Designing a nanobody against a YCII-related protein

Our target is a YCII-related domain-containing protein from an Anaerolineae bacterium. The site we are looking at brings together helices, strands and loops, with a mix of hydrophobic and polar side chains.

Here is the target: MYVINYTPGAAWIAGQSISDQPLMEHSSYLQQLFDEQRLLFAGPFLDNAGGMAIISVQNEVEAQAIVNCDPAVVNQIFQASLHPWLTLFDSHAGKSLKSRSANEA

And here is our starting nanobody: QVQLQESGGGLEQAGDSLRLSCAASGLTFSNYISGWFRQAPGKEREFVAYIVSTSGTTYYTNSVKGRFTISRDNAKNTVYLQMNSLKPEDTAVYYCARRDWWGLPREEKSYQYWGQGTQVTVSS

The predicted pose of the binder on its target:
């Protein structure tokens, strides 16, 4: 698995929240990766620091290609760092995501 | 495009319950956030609650926490707001909203699609 960490890039509109950034193509791109089962988790940080994604792909070459083709990275709205990741603590090991409660704050 | 239609508003007494519905039609996505906002007379529109379509994760403003429950029925493309223990302070026009893009879900400006609003009036 790989972690993509997104932070404001050179084209980020200064002084504005992530809600004001032109991220429509980025969201469509992530939806495509999700439909292809290559995206496990993604979303914005609620403190306006950016966002992250966790991708499931075969190797770092494939993971870097995903980052390089991301419209938010291409358009410099985000800059991105890519990290190969080992899950050491997993409270959901052996659990279905369908059984997770939606009401925990 | 997506169109949202609220229903279920009305006149209630304090302590009563009411359920609002928000039916979505048109071109829809499987991954979305739906929110409820409300606007009391003479006040700015304020955030009430949101739900994430896939995970079912919910969040509530403090004044409604424990009294209101947001839920969704993905098969009917409908989001609900169950309002229990109503107070006169809950009197407002309630709007549902939806967004398919990254944004902060408590900010009304992050929402692309809005309903027309439904009036909820709570008498003491």
């Amino acid at each position: 698995m790989y972690v993509i960490n997104y932070t404001p890039g050179a084209a980020w509109i200064a002084g504005q929240s992530i809600s004001d950034q032109p991220l429509m193509e980025h969201s469509s791109y992530l939806q495509q990766l999700f439909d292809e089962q290559r995206l496990l988790f993604a979303g914005p940080f609620l403190d306006n620091a950016g966002g992250m994604a966790i991708i499931s792909v075969q190797n770092e070459v494939e993971a870097q290609a995903i980052v390089n083709c991301d419209p938010a990275v291409v358009n410099q709205i985000f800059q991105a760092s890519l990290h190969p990741w080992l899950t050491l603590f997993d409270s959901h090991a052996g659990k279905s995501l369908k059984s997770r409660s939606a009401n925990e704050a | 495009q997506v169109q949202l239609q609220e229903s279920g508003g009305g006149l209630e007494q304090a302590g009563d319950s009411l359920r609002l519905s928000c039916a979505a039609s048109g071109l829809t996505f499987s991954n979305y956030i739906s929110g409820w906002f409300r606007q009391a007379p003479g006040k700015e529109r304020e955030f009430v609650a949101y739900i994430v379509s896939t995970s079912g994760t919910t969040y509530y403003t403090n004044s409604v926490k424990g009294r209101f429950t947001i839920s969704r029925d993905n098969a009917k493309n409908t989001v609900y707001l169950q309002m229990n223990s109503l107070k006169p302070e809950d009197t407002a026009v309630y709007y549902c909203a939806r967004r398919d893009w990254w944004g902060l879900p408590r900010e009304e400006k992050s929402y692309q699609y809005w309903g027309q609003g439904t009036q909820v009036t709570v008498s003491s």

Every structure and binding effect we discuss is computed, and none is an experimental finding. Numbering runs sequentially along each chain, without an antibody scheme. A script picks substitutions in the binder, and each variant is built on and compared with the current lead, initially the starting design.

1. We begin in CDR3 with Trp102Gln+Leu104Tyr+Lys109Glu. Trp102 nestles among target residues including Tyr6, Leu30, Pro44 and Phe78, Leu104 lies against target Ile18 and Leu46, and Lys109 forms a salt bridge with target Asp20. The model suggests that these substitutions greatly loosen binding. No reliable pose emerges, plausibly because we remove a large ring and put like charges together.

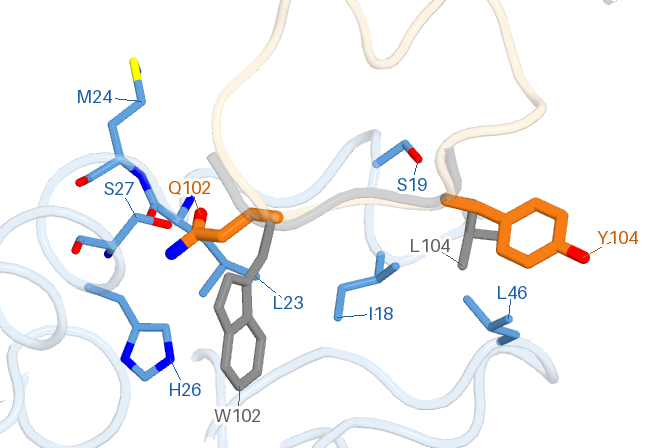
Trp102Gln+Leu104Tyr overlaid on the earlier pose, with old side chains gray, new ones orange, and target residues including Ile18, His26 and Leu46 blue. Here and below, any dashes link polar atoms that lie close in one sampled model; the description keeps to bonds found in a majority of the models.

2. Now take Gly103Asn+Glu107Asp. Gly103 grazes target Ile18, Ser19 and Pro44, while Glu107 hydrogen-bonds to target Ser17 and Ser19. What this does, basically, is sharply reduce predicted binding. The model cannot place the binder with confidence; perhaps asparagine crowds the loop, or the shorter aspartate cannot reach.

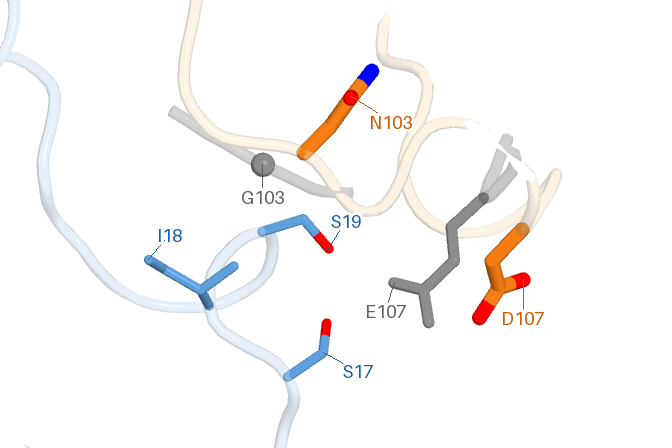
Gly103Asn+Glu107Asp beside target Ser17, Ile18 and Ser19.

3. Thr57Tyr+Thr58Ile+Lys109Glu changes CDR2 threonines with no lasting target contact, plus the lysine paired with target Asp20. Judged against the current lead, the predicted hold is far looser. There is no dependable pose to inspect, but charge repulsion is again a suspect.

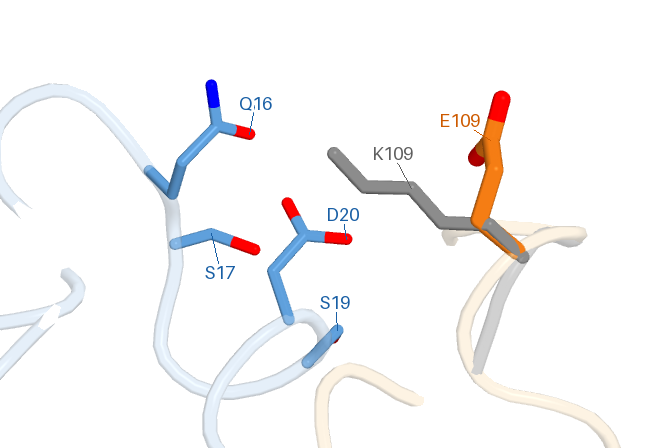
Lys109Glu overlaid on the earlier pose, near target Ser19 and Asp20.

4. In Asn31Trp+Leu104Val, we replace a CDR1 asparagine that hydrogen-bonds to target Gln31 and touches Phe34, and the leucine against target Ile18 and Leu46. The pair produces much weaker computed binding. Placement is uncertain, though tryptophan may be too bulky and valine too short.

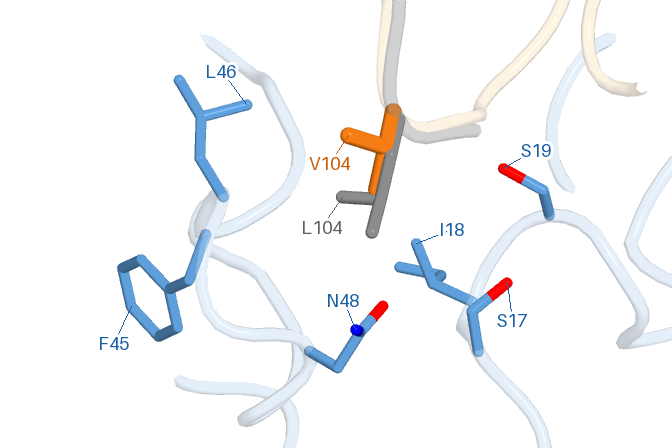
Leu104Val beside target Ile18 and Leu46.

5. Asn31Thr+Asp100Asn changes that same asparagine, along with a CDR3 aspartate that brushes target Ser27. The predicted verdict is a gain, and this becomes the current lead. Thr31 keeps the hydrogen bond to target Gln31 but leaves Phe34, and Asn100 still only brushes the target. The contacts don't explain the improvement.

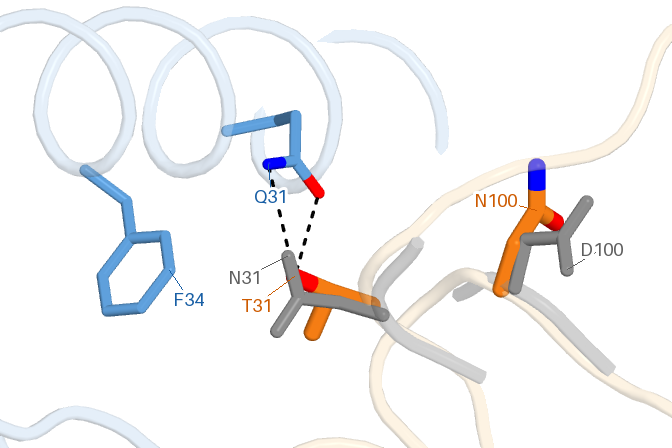
Asn31Thr+Asp100Asn with target Gln31 and Phe34.

6. Tyr59Thr+Leu104Thr pairs a CDR2 position lacking steady contact with the leucine on target Ile18 and Leu46. The modeled complex suggests much looser binding. Thr104 hydrogen-bonds to target Ser19 and binder Thr54 meets target Phe34, but the leucine's packing disappears. A polar bond seems a poor trade here.

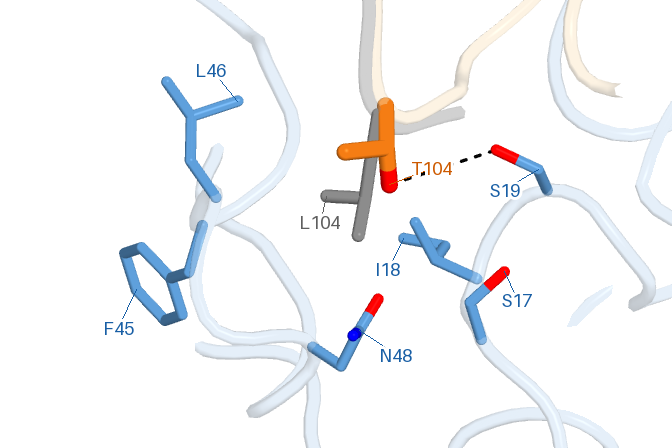
Leu104Thr beside target Ile18, Ser19 and Leu46.

7. Thr58His+Tyr59Arg+Leu104Glu again combines noncontacting CDR2 residues with that packed leucine. The effect is to reduce predicted binding. His58 and Arg59 find no partner, and Glu104 retains only the backbone hydrogen bond to target Ser19. A carboxylate probably suits this hydrophobic patch badly.

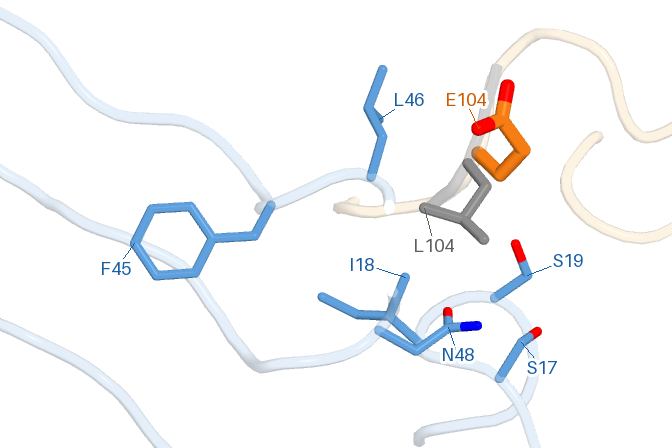
Leu104Glu beside target Ile18, Ser19 and Leu46.

8. Consider Ser30Gln+Thr31Tyr+Tyr59Thr. Ser30 and Thr31 both hydrogen-bond to target Gln31, while Tyr59 has no regular partner. Against the current lead, the modeled hold is looser. The pose shifts, with Gln30 just skimming target Phe34 and Tyr31 skimming target Gln31. The larger side chains may spoil the hydrogen-bonding geometry.

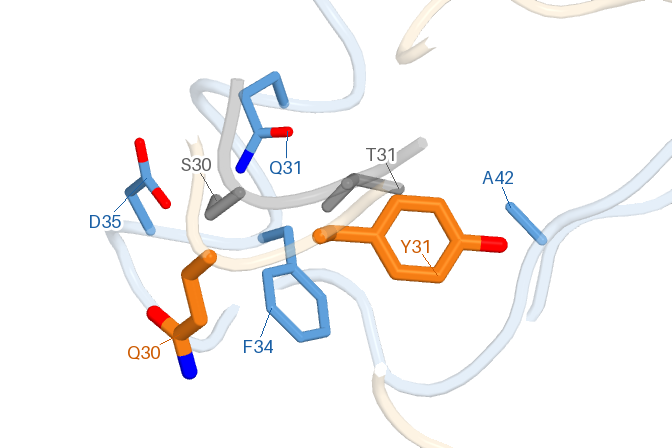
Ser30Gln+Thr31Tyr near target Gln31 and Phe34.

9. Asn100Ser+Trp102His+Gly103Ile changes the tryptophan in the target's hydrophobic pocket and two neighbors that make only glancing contact. Together they produce far weaker predicted binding. No convincing pose remains; histidine may underfill the pocket, and isoleucine may strain the loop.

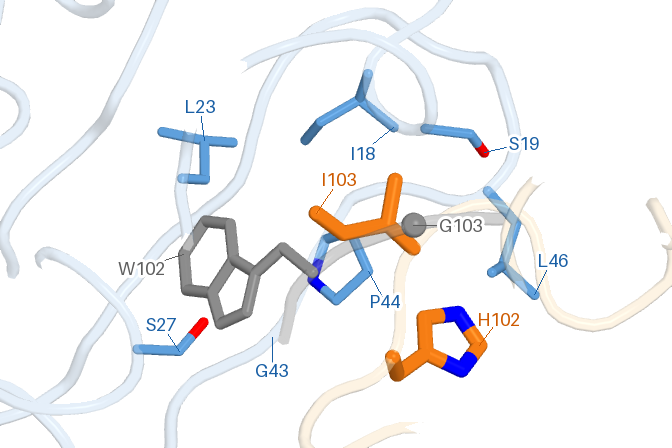
Trp102His+Gly103Ile overlaid on the earlier pose, near target Ile18, Ser19 and Pro44.

10. Ser55Val+Gly56Trp+Thr57Val rewrites a CDR2 stretch with no persistent target contact. The computed verdict is a loss. Trp56 now rests against Arg100 and Glu104 near the target's C-terminus, while the valines stay unengaged. That added contact leaves the loss unexplained.

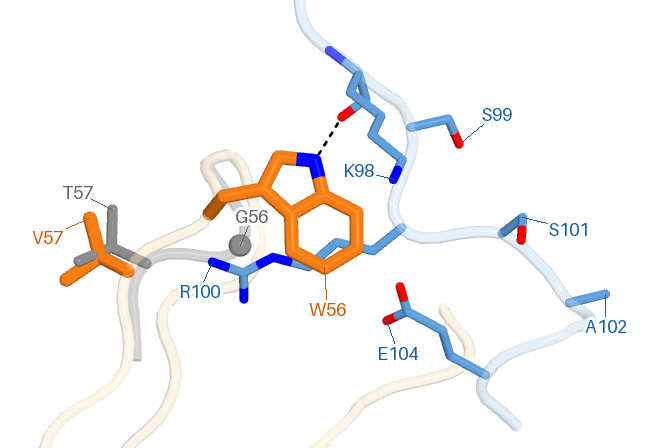
Gly56Trp+Thr57Val near target Arg100 and Glu104.

11. With Ser30Arg+Gly103Asn, we change a serine bonded to target Gln31 and the glycine beside target Ser19 and Pro44. The model suggests that binding loosens. Arg30 forms a salt bridge with target Asp35, and the pose moves, bringing binder Arg99 onto target Ser19. But binder Glu107 loses its hydrogen bonds and Lys109 its salt bridge, which probably outweighs the additions.

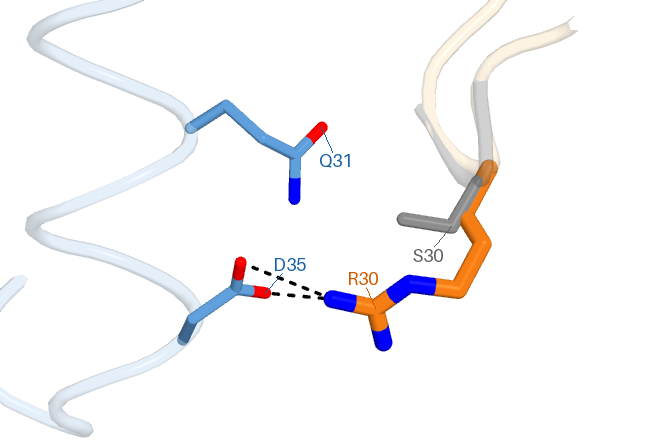
Ser30Arg near target Gln31 and Asp35.

12. Next comes Thr58Ala+Trp101Phe+Leu104Tyr. Thr58 has no steady partner, Trp101 covers target Leu23, Met24 and Ser27, and Leu104 spans target Ile18 and Leu46. What this does is lower predicted binding. Ala58 stays unengaged, Phe101 gives up target Ser27, and Tyr104 gives up target Ile18, so poorer packing is a reasonable guess.

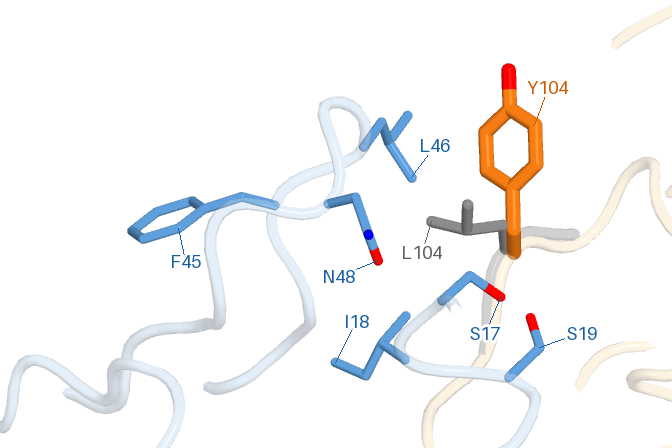
Leu104Tyr beside target Ile18 and Leu46.

13. Arg99Tyr+Trp101Asn+Ser110Ala replaces that same tryptophan, a noncontacting CDR3 arginine, and a serine grazing target Ser19. Judged against the current lead, the predicted hold is firmer, so we carry all three forward. Asn101 still touches target Met24 and hydrogen-bonds to Ser27, Tyr99 and Ala110 add no contacts, and binder Ser30 loses its bond to target Gln31. Position 101 apparently can do without a ring, though we cannot credit any single substitution.

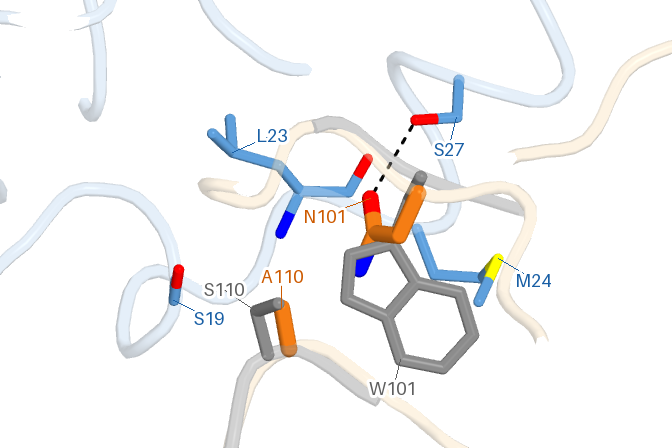
Trp101Asn+Ser110Ala with target Ser19, Met24 and Ser27.

14. Trp102Thr+Ala110Thr changes the pocket tryptophan and the alanine just reaching target Ser19. This produces much looser modeled binding. Thr110 hydrogen-bonds to that serine, but the pose shifts, Thr102 contacts only target Ser27, and binder Asn101 loses its hydrogen bond. Emptying the pocket is the likely cost.

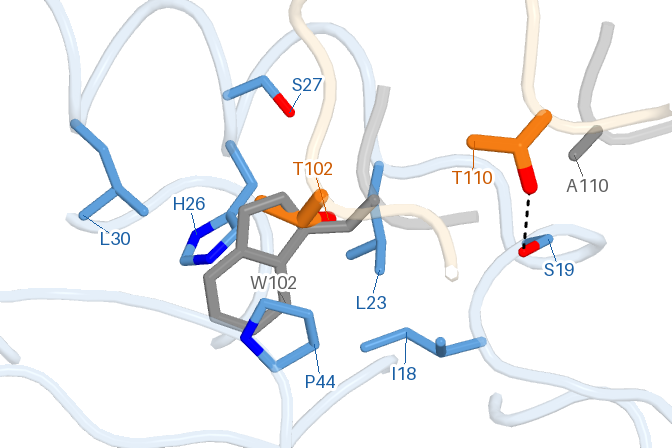
Trp102Thr+Ala110Thr with target Ser19, Ser27 and Leu30.

15. Trp102Tyr+Leu104His puts different rings into the pocket and onto the target's Ile18 and Leu46 patch. The prediction comes back as a loss. In a shifted pose, Tyr102 and His104 hydrogen-bond to the target backbone at Gly43 and Leu46, respectively. However, Tyr102 misses target Tyr6, Ala42 and Gly51, His104 misses target Ile18, and binder Asn101 loses its hydrogen bond. Hydrophobic fit seems to matter more than the new bonds.

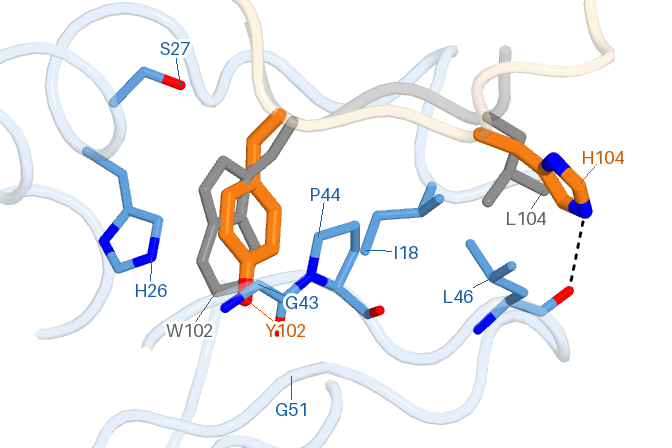
Trp102Tyr+Leu104His with target Ile18, Gly43 and Leu46.

16. Now look at Thr31Ile+Asn101Thr+Gly103Glu. Thr31 bonds to target Gln31, Asn101 engages target Met24 and Ser27, and Gly103 skims target Ser19 and Pro44. The modeled complex points to far weaker binding. The new side chains rest on target Phe34, Ser27 and Ser19, respectively, but the old hydrogen bonds are gone. That loss, or a charge beside the pocket, may be responsible.

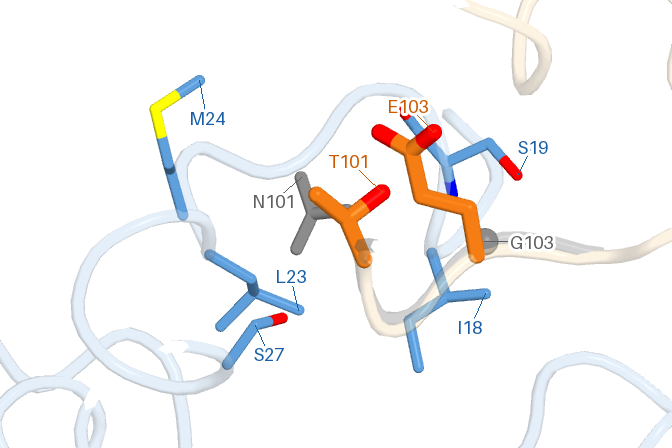
Asn101Thr+Gly103Glu with target Ser19, Met24 and Ser27.

17. Phe29Ser+Ala110Ile replaces a CDR1 phenylalanine without stable target contact and the alanine grazing target Ser19. What the pair does is boost predicted binding, making this the current lead. Ser29 hydrogen-bonds to target Gln31 and Ile110 presses against target Ser19, and either could help. Meanwhile, the binder's Asn100 backbone takes over from Asn101 in bonding to target Ser27, and binder Lys109 comes off target Ser19.

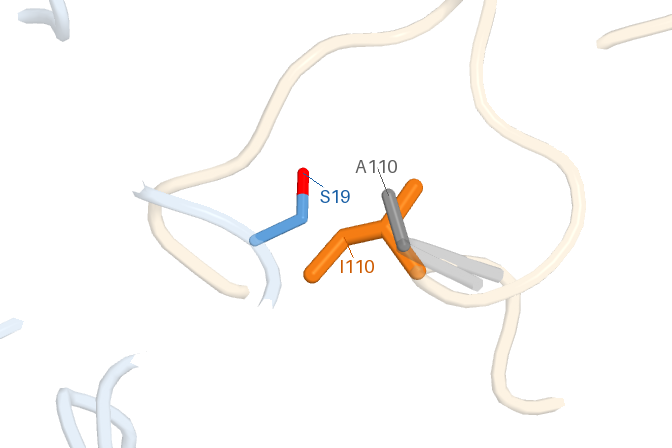
Ala110Ile beside target Ser19.

18. In Tyr50Glu+Leu104Pro+Ile110Leu, the CDR2 tyrosine lightly touches target Leu46, the leucine covers target Ile18 and Leu46, and the isoleucine meets target Ser19. Next to the current lead, the expected hold is far looser. We get no trustworthy pose. Proline lacks an amide hydrogen, so it may break position 104's backbone bond to target Ser19.

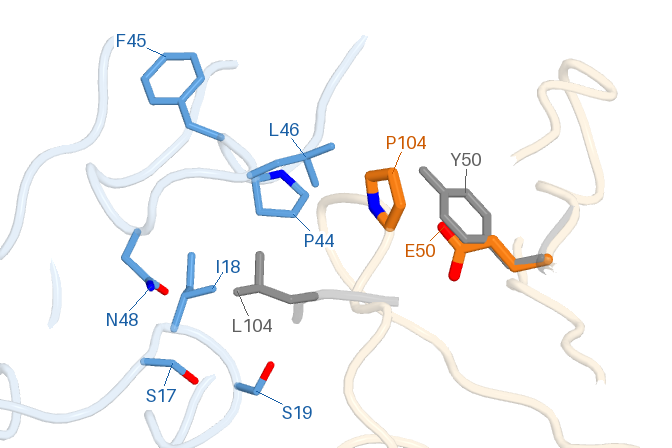
Tyr50Glu+Leu104Pro overlaid on the earlier pose, near target Ile18, Ser19 and Leu46.

19. Gly103Ala+Glu107Arg+Ile110Thr surrounds target Ser19, which the glycine brushes, the glutamate hydrogen-bonds to and the isoleucine leans on. The combination produces weaker predicted binding. Ala103 touches that serine and Thr110 bonds to it. Arg107 leaves it, keeps target Ser17 and forms a salt bridge with Asp20. Bonds to target Ser27 rearrange, and binder Lys109 loses its packing against target Asp20, perhaps through competition with the arginine.

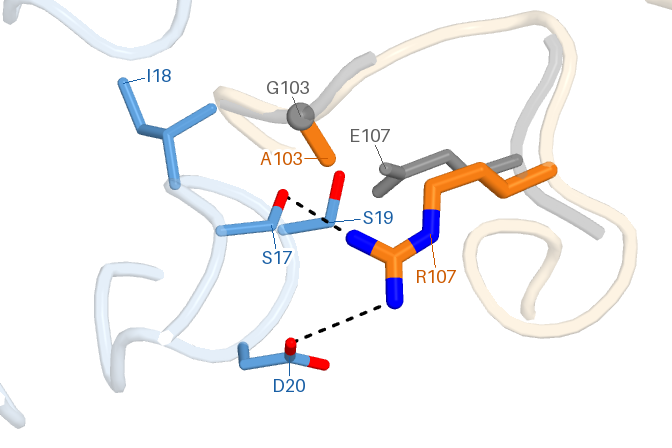
Gly103Ala+Glu107Arg with target Ser17, Ser19 and Asp20.

Our best design, then, is variant 17, carrying Phe29Ser+Asn31Thr+Arg99Tyr+Asp100Asn+Trp101Asn+Ser110Ile. It is predicted to bind far better than the start, with a confidently modeled interface.

Here is its sequence: QVQLQESGGGLEQAGDSLRLSCAASGLTSSTYISGWFRQAPGKEREFVAYIVSTSGTTYYTNSVKGRFTISRDNAKNTVYLQMNSLKPEDTAVYYCARYNNWGLPREEKIYQYWGQGTQVTVSS

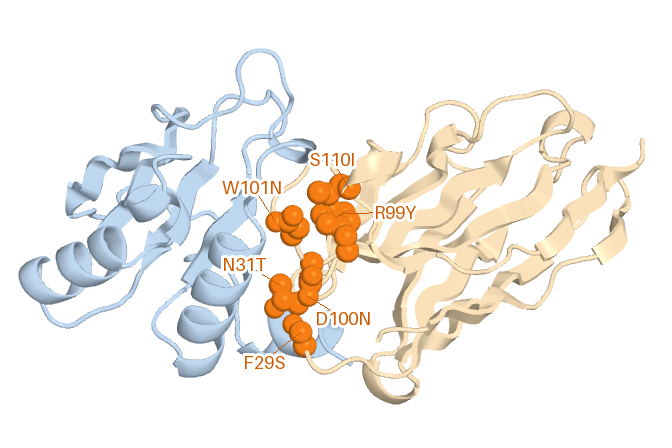
The final complex, with the target pale blue, the binder pale orange, and side chains that differ from the start as orange spheres.

So what does this target want? Substitutions always came in groups, so our reading of each position is an inference. The predictions favor a CDR3 with tryptophan at 102 filling the hydrophobic pocket, glycine at 103, and leucine at 104 across target Ile18 and Leu46. Beside that core, they favor Glu107 bonding to target Ser17 and Ser19, Lys109 pairing with target Asp20, and Ile110 against target Ser19. Small polar side chains at binder positions 29 and 31 suit target Gln31, and asparagines at 100 and 101 fit along the helix bearing target Met24 and Ser27.

The predictions disfavor shrinking binder Trp102, replacing Gly103 or Leu104, reversing the charge at 107 or 109, and adding bulk at 30 or 31. In these models, a new hydrogen bond or salt bridge does not make up for disturbing that CDR3 core.